# Variants of a minibinder against a Malvoideae thaumatin-like protein

The starting design was a 64-residue minibinder that laid three β-strands and nearby loops against a thaumatin-like protein from Malvoideae. All complexes were modelled, and the binding outcomes are predictions drawn from them, not measurements.

Target sequence: MNPLLSPLLFTLLMLSSGPKMYECARVFTIVNYCKETIWPGVTPGDNFNGGGFELKSGQSVVFQAPVGWSGRIWGRTGCKFDKSGTGSCQTADCGNTLKCKASGKTPASLAEFTLSNVDYYDVSLVDGFNLPIAVKPMNGQGNCSSAGCDKDLRQTCPSELAVKGGNGKVIGCRSACDVFNTDEYCCRGTYGNPVICQPTFYSKKFKDACPTAYSYAYDDPTSIFTCSASDYVVTFCSSRNQTVCSYHDHKLVCNAANGLNPWMGSWWTAMLALLLMINLRIFF

Starting binder sequence: MKEVKLTQVEKIVERPIRDPDGKKFVGLAEDENGEEYFMFIYINPDETIIFLYDEDANVVSQAQ

Predicted starting complex, target first:
Amino acid sequence: MNPLLSPLLFTLLMLSSGPKMYECARVFTIVNYCKETIWPGVTPGDNFNGGGFELKSGQSVVFQAPVGWSGRIWGRTGCKFDKSGTGSCQTADCGNTLKCKASGKTPASLAEFTLSNVDYYDVSLVDGFNLPIAVKPMNGQGNCSSAGCDKDLRQTCPSELAVKGGNGKVIGCRSACDVFNTDEYCCRGTYGNPVICQPTFYSKKFKDACPTAYSYAYDDPTSIFTCSASDYVVTFCSSRNQTVCSYHDHKLVCNAANGLNPWMGSWWTAMLALLLMINLRIFF
Amino acid sequence: MKEVKLTQVEKIVERPIRDPDGKKFVGLAEDENGEEYFMFIYINPDETIIFLYDEDANVVSQAQ
Repeated sequence: MNPLLSPLLFTLLMLSSGPKMYECARVFTIVNYCKETIWPGVTPGDNFNGGGFELKSGQSVVFQAPVGWSGRIWGRTGCKFDKSGTGSCQTADCGNTLKCKASGKTPASLAEFTLSNVDYYDVSLVDGFNLPIAVKPMNGQGNCSSAGCDKDLRQTCPSELAVKGGNGKVIGCRSACDVFNTDEYCCRGTYGNPVICQPTFYSKKFKDACPTAYSYAYDDPTSIFTCSASDYVVTFCSSRNQTVCSYHDHKLVCNAANGLNPWMGSWWTAMLALLLMINLRIFF
Repeated sequence: MKEVKLTQVEKIVERPIRDPDGKKFVGLAEDENGEEYFMFIYINPDETIIFLYDEDANVVSQAQ
């Protein structure tokens, strides 16, 4: 037991909860690269068209989040709404309304944000998957890695977890917790801690599709990220653009989502680190 | 596992967790050598567990 962590933690929790600062509003760009129309949901959504809106394939929309915004963004599919904004969605419906005031029904892929002097963000599949989501910080400071999905889990969802639409197409992938309701899959009871609750066959399927997303409740070290003073791009179905390649100057060039993307700089730093690893501090 | 002496912990925030009886917090920690970690604090009715993760997502220290 390290006694310094416990007393320091309680003290720092009280001290680090200072009042909201005079930070600038953050810009969120929400992009639909899916083939279909989606209906993003946002909570709290006062600055995001009241928390819900239609977004056609290939469209994007820009919002300013209020200072210190903490919230969630998801996508709804297969929606129909009347002129009053009353209706329903096939996936991730938020109470039969266009403008969400509450979370979407599971299965729902989530993007989660806590904005402050250090931002925390993640993509979470703990409540299942209905759309691939990617979060990309823009113009921020710090690590600022992209989070979310490389693949569309609807295409590889185990049949026992699959949600099918009226045409038999897989439209969602439920969590094993929601389907089987065991303490192990839900990380509850004796499994209510990170030492005991471990990845399962099912959560590993989710992690394969979305390597930088939460696949289960304690997937913390690979699934949450930080950035400071950042704007964000939240993209639905970005994985369908990752294979766009063309032939230029006698070599294959892949662009769009993976060109000078989030791994950019790591190969520079890896090459430099390798050169410096014969390590001038020791040898020279 | 190693013993880590922390000199700084930045902005600790609560993160969602499915278990209604549990709480999860995340923060950024720095040791006396300037190395940075993710600190995760897991609280349930019977215990509190603290993990430090390095940049490669390895558990480098644990407290309870």

Binder residues V13, V26, L28, F38 and F40 covered a target surface formed by V118, Y120, D220, I224 and T226. Binder Y42, I49, F51, Y53 and A57 lay against the target loops bearing P194 and P221. Three basic binder residues formed salt bridges: R15 with target E112 and D122, R18 with target D127 and D178, and K24 with target D220.

(1) The first candidate, A57G, removed a methyl group that rested on target P221 from a binder loop. The modelled interface deteriorated sharply, and the starting design remained the running best. The binder could no longer be placed reliably, perhaps because glycine both gave up a nonpolar contact and loosened the loop.

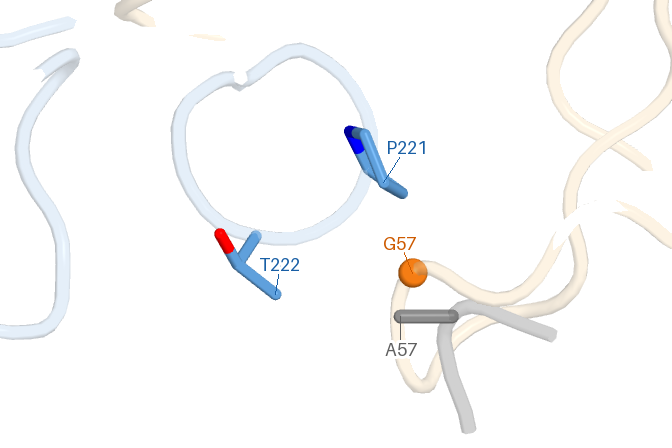
A57G is shown near target P221 and T222, with the old side chain gray, the new residue orange and target residues blue. Only one of the repeated predictions is pictured each time, with dashes for its possible hydrogen bonds; a bond that most other predictions lack is treated as absent in the text.

(2) F40D put a carboxylate in the binder's third strand, where phenylalanine had packed against target D220 and I224. The change was predicted to be strongly deleterious and was dropped. No dependable binding orientation emerged. Aspartate probably left I224 uncovered while bringing a repulsive negative charge close to D220.

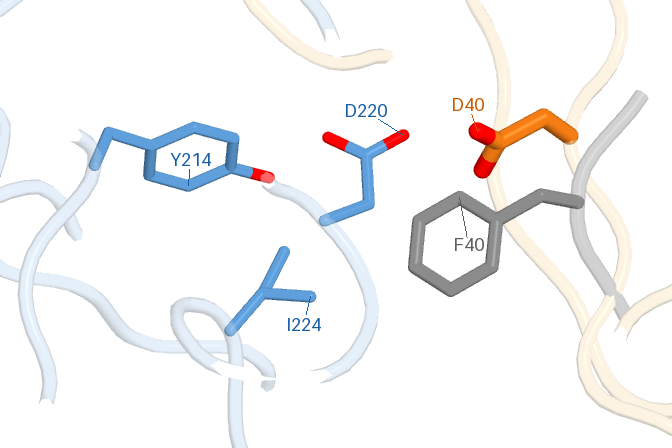
F40D is shown with target Y214, D220 and I224.

(3) E47L replaced a fourth-strand glutamate that hydrogen-bonded to target N193. The predicted effect was neutral, and E47 was retained. Leucine leaned against N193 in a shifted pose, suggesting that packing could substitute for this hydrogen bond.

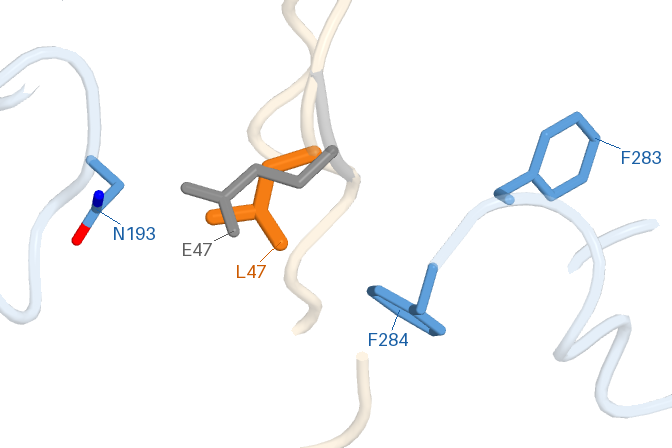
E47L is shown with target N193, F283 and F284.

(4) G22Q added a side chain at a binder loop position with no consistent target contact. This candidate was predicted to bind more tightly and became the running best. The pose shifted, and glutamine hydrogen-bonded to the backbone of target G192 and to target Y218, also lying against its ring. Elsewhere, binder R15 gained contact with target Y120 but lost its salt bridge to target E112. The benefit could have come from the new contacts or simply from replacing a flexible glycine.

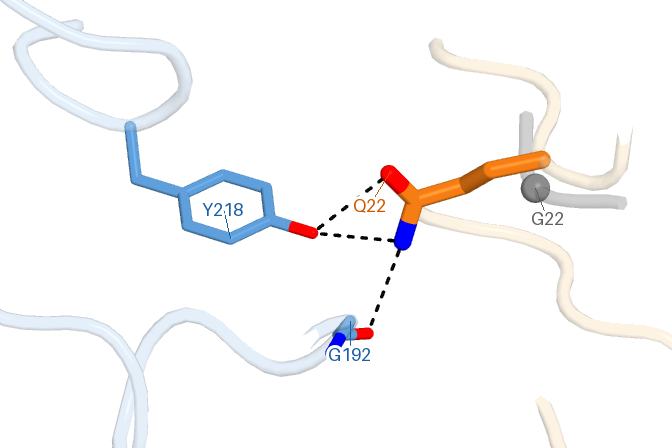
G22Q is shown with target G192 and Y218.

(5) G27A added a methyl group in the second strand, where glycine only grazed target Y120. The modelled interface improved, and the change was carried forward. Alanine still made only marginal contact, but neighbouring binder L28 gained a backbone hydrogen bond to Y120 as binder K11 lost its own. Because alanine restricts the backbone more than glycine does, it may have steadied the strand.

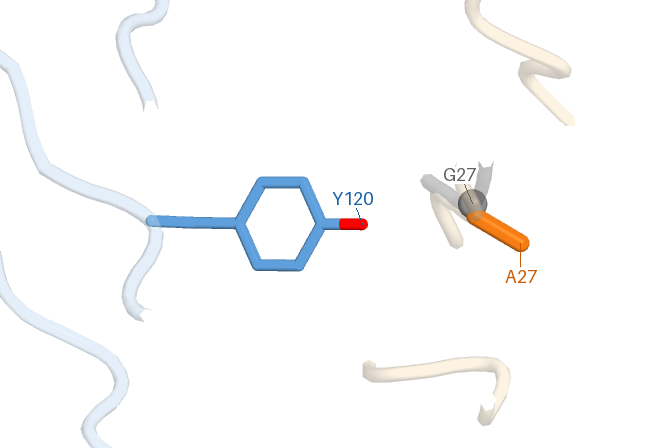
G27A is shown beside target Y120.

(6) L28R altered that neighbour, which packed against target V118 and formed the backbone bond to target Y120. The candidate was level with the running best by the score and was set aside. Arginine kept the bond and lay against target Y120 and T226. A backbone bond needs no particular side chain, and the aliphatic stem of arginine plausibly replaced the leucine packing.

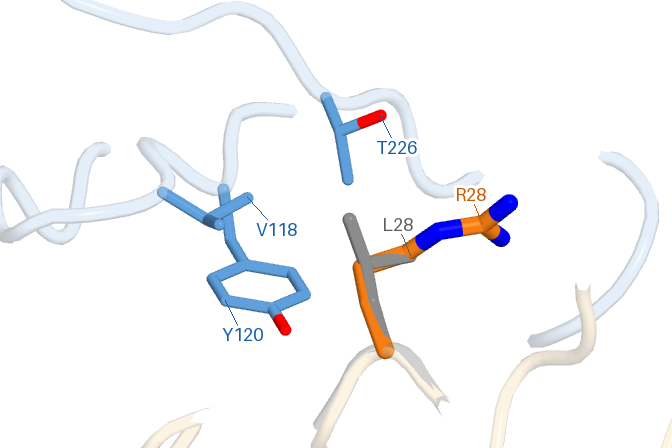
L28R is shown with target V118, Y120 and T226.

(7) R15Y replaced a loop arginine with several target partners: a salt bridge to D122, hydrogen bonds to T114 and the Y120 backbone, and packing against Y120 and I224. The candidate was predicted to bind far more weakly, so R15 stayed. Tyrosine hydrogen-bonded to D122 and still touched I224, but the pose moved and binder R18 lost contact with target V126 and C177. The long, rigid phenol may have fitted poorly in this polar site; the role of the lost charge could not be separated here.

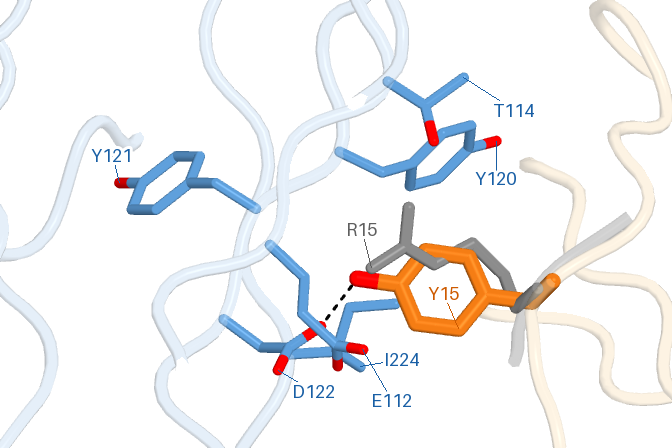
R15Y is shown with target E112, T114, Y120, D122 and I224.

(8) D46K/F51H/Y53V combined a change at a loop position lacking steady target contact with two in the fourth strand, where F51 had covered target P194 and V195 and Y53 had met target P221. The candidate was superior by the score, and all three changes entered the running best. Binder H51 retained contact with P194 and V53 with P221, while K46 found no regular partner. Binder Q22 and K24 gained hydrogen bonds to the target backbone at C187 and A217, respectively. Smaller side chains may have let the strand settle against the prolines, but no single change could be credited.

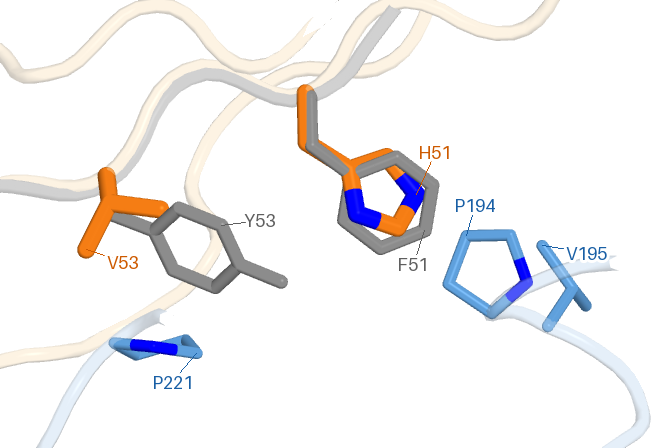
F51H and Y53V are shown with target P194, V195 and P221.

(9) The next candidate was Q22A/F38K/T48V. Binder Q22 had hydrogen-bonded to target C187 and Y218, third-strand F38 had rested on target Y120 and T226, and fourth-strand T48 had no persistent contact. Together the changes were expected neither to help nor to hurt, and none was kept. Alanine only brushed Y218, while lysine packed against target I224 and hydrogen-bonded to its backbone. Either those contacts offset the losses, or the original side chains contributed little.

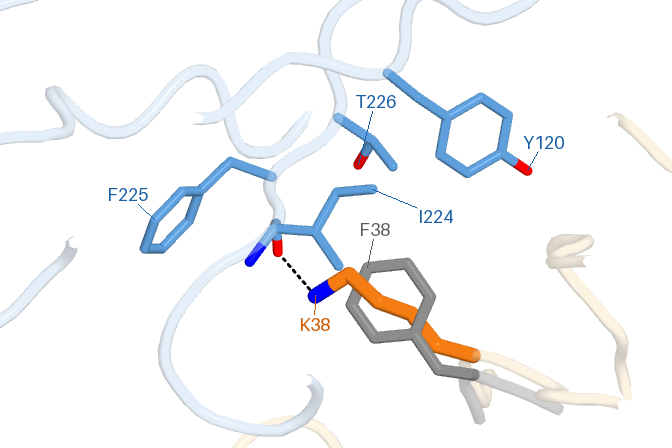
F38K is shown with target Y120, I224, F225 and T226.

(10) V9I enlarged a first-strand residue that did not steadily engage the target. Predicted binding was essentially unchanged, and valine stayed. Isoleucine gained no lasting contact either, consistent with a conservative change outside the interface.

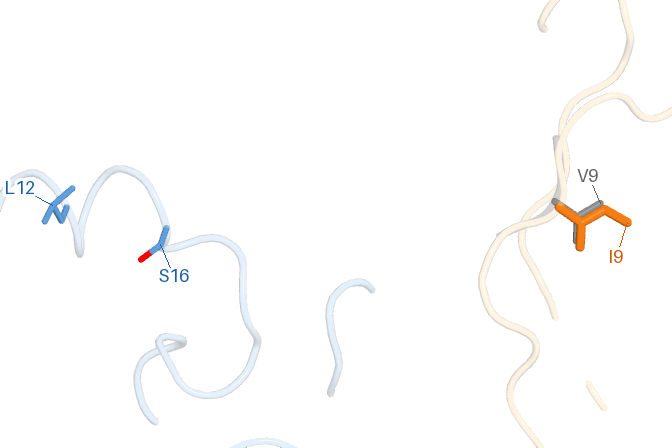
V9I is shown with target L12 and S16.

(11) K24H/V53A/V59R altered three binder residues facing the target loop around D220. Second-strand K24 had formed a salt bridge with D220 and a hydrogen bond to the target A217 backbone; V53 had packed against target P221, which loop residue V59 scarcely reached. The candidate was far inferior by the score and was discarded. In a shifted pose, histidine lay against target Y218 without either polar bond, and A53 and R59 only skimmed P221. Loss of the salt bridge and thinner proline packing were plausible causes, although the changes were not tested separately.

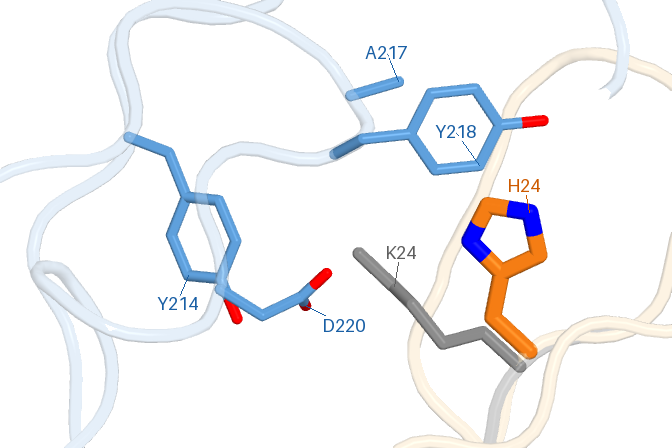
K24H is shown with target Y214, A217, Y218 and D220.

(12) T48S removed a methyl group from a fourth-strand residue without a regular target partner. The change was predicted to be neutral and was not adopted. Serine likewise made no steady contact, suggesting that the interface depended little on this side chain.

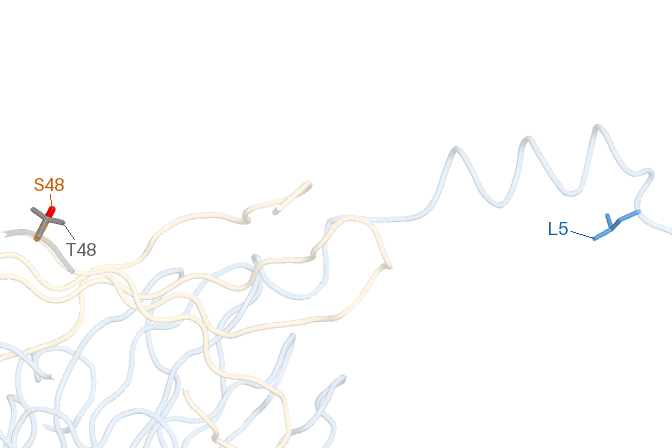
T48S is shown with target L5.

(13) I12V/F40W/I41L enlarged the ring lying against target D220 and I224 and altered a loop and a third-strand isoleucine, neither in steady contact. The modelled interface was about as good as before, leaving the running best in place. Tryptophan kept both partners, and V12 and L41 gained none. Set beside F40D, this suggested that position 40 needed a large nonpolar surface but gained little from extra bulk.

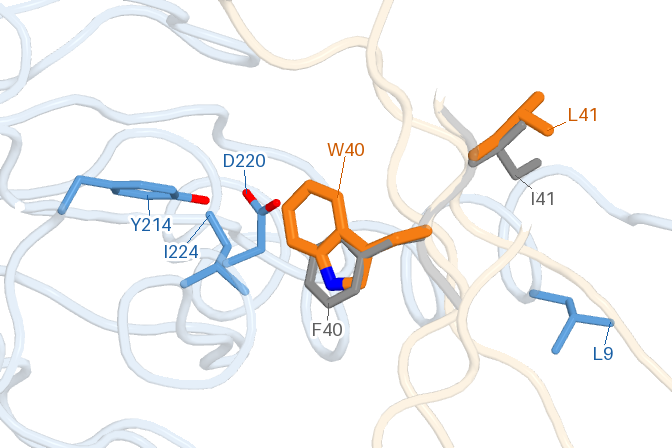
F40W and I41L are shown with target L9, Y214, D220 and I224.

(14) K11L replaced a loop lysine that by then only grazed target Y120. The candidate was predicted to bind about as tightly and was not retained. Leucine packed against target V118 and formed a backbone hydrogen bond to Y120, while binder L28 lost its corresponding bond. The rearrangement appeared to trade contacts of similar value.

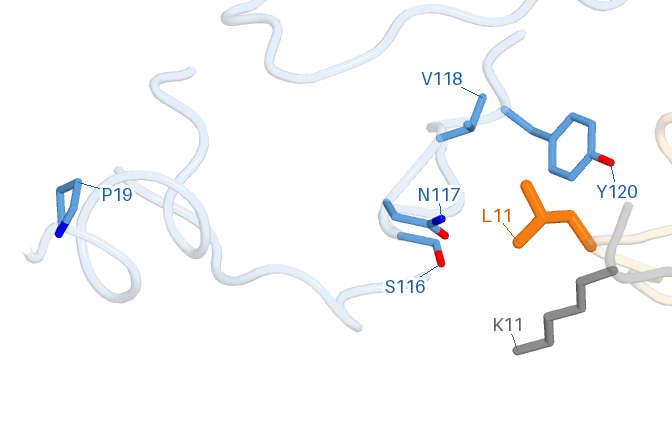
K11L is shown with target S116, N117, V118 and Y120.

(15) R15H/I17V/E36D again changed the arginine that engaged target T114, D122 and I224. Binder loop residue I17 had lightly touched target Y218, and third-strand E36 had no steady partner. The combination was predicted to be neutral and was not carried forward. The pose shifted, with histidine hydrogen-bonding to D122 and packing against target Y214 and I224; V17 and D36 made no consistent contact. Unless the other changes compensated, the salt bridge was dispensable, and the penalty for tyrosine more likely reflected size or shape.

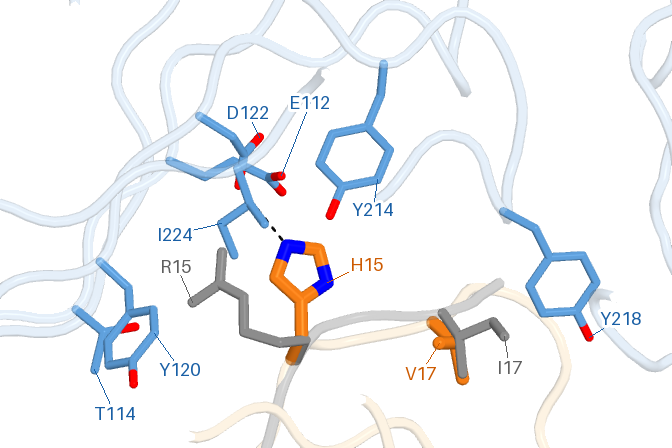
R15H and I17V are shown with target T114, D122, Y214, Y218 and I224.

(16) Q22A, now on its own, shortened the glutamine that contacted target C187, G192 and Y218. The candidate was comparable by the score, and Q22 remained. Alanine hardly reached Y218, and in the shifted pose binder R15 regained its salt bridge to target E112. The earlier benefit of G22Q may therefore have owed more to removing glycine than to the amide's hydrogen bonds.

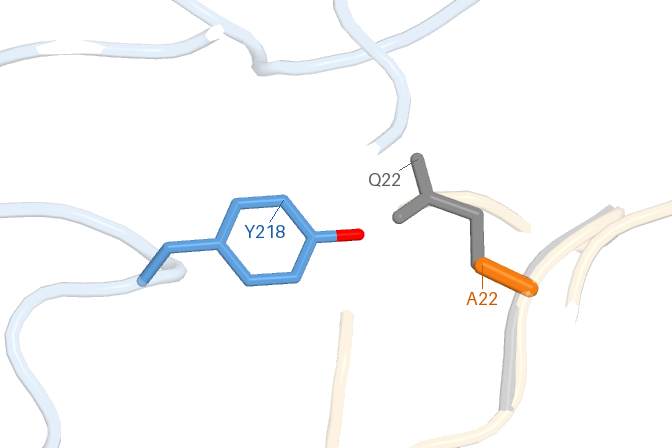
Q22A is shown beside target Y218.

(17) E10R reversed the charge of a loop residue with no stable target contact. It was expected to make little difference and was not kept. Arginine only brushed target V118 and Y120, and as the pose shifted, the backbone bond to Y120 passed from binder L28 to K11. The position was probably too peripheral for its charge to matter.

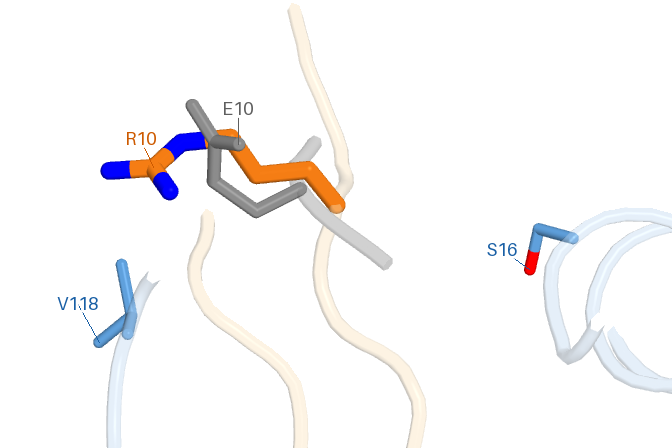
E10R is shown with target S16 and V118.

The overall best was candidate 8, which carried G22Q/G27A/D46K/F51H/Y53V. Its interface was modelled with confidence, and it was predicted to bind far more tightly than the starting design.

Final binder sequence: MKEVKLTQVEKIVERPIRDPDQKKFVALAEDENGEEYFMFIYINPKETIIHLVDEDANVVSQAQ

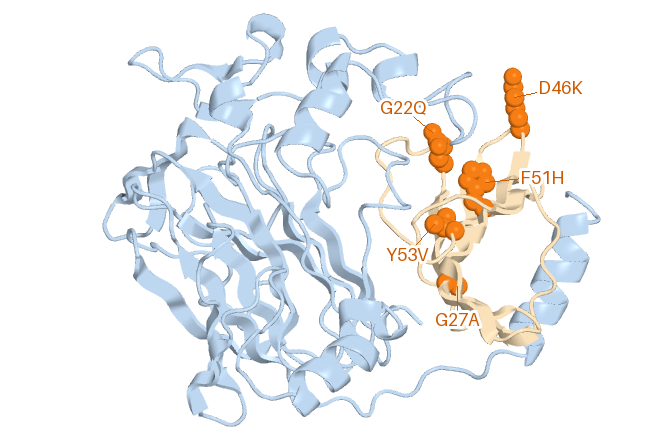
The final complex is shown with the target pale blue, the binder pale orange and the side chains that differ from the start as orange spheres.

Taken together, the predictions favored a nonpolar sheet face bordered by polar partners for the target's aspartates. The central packing called for an aromatic residue at binder position 40 over target D220 and I224, and alanine rather than glycine at 57 against target P221. Histidine at 51 and valine at 53 sufficed on the target prolines. Binder position 15 suited arginine, or apparently histidine, facing target D122, and position 24 probably needed lysine's reach to target D220. Binder R18 and Y42 kept their polar bonds to target aspartates in the final design but were never varied.

The predictions also favored replacing glycine, with glutamine or alanine at binder position 22 and alanine at 27, whereas positions 11, 28 and 47 tolerated quite different side chains. They argued against aspartate at 40, tyrosine at 15, glycine at 57, and the combination that removed K24 while trimming V53 and adding R59.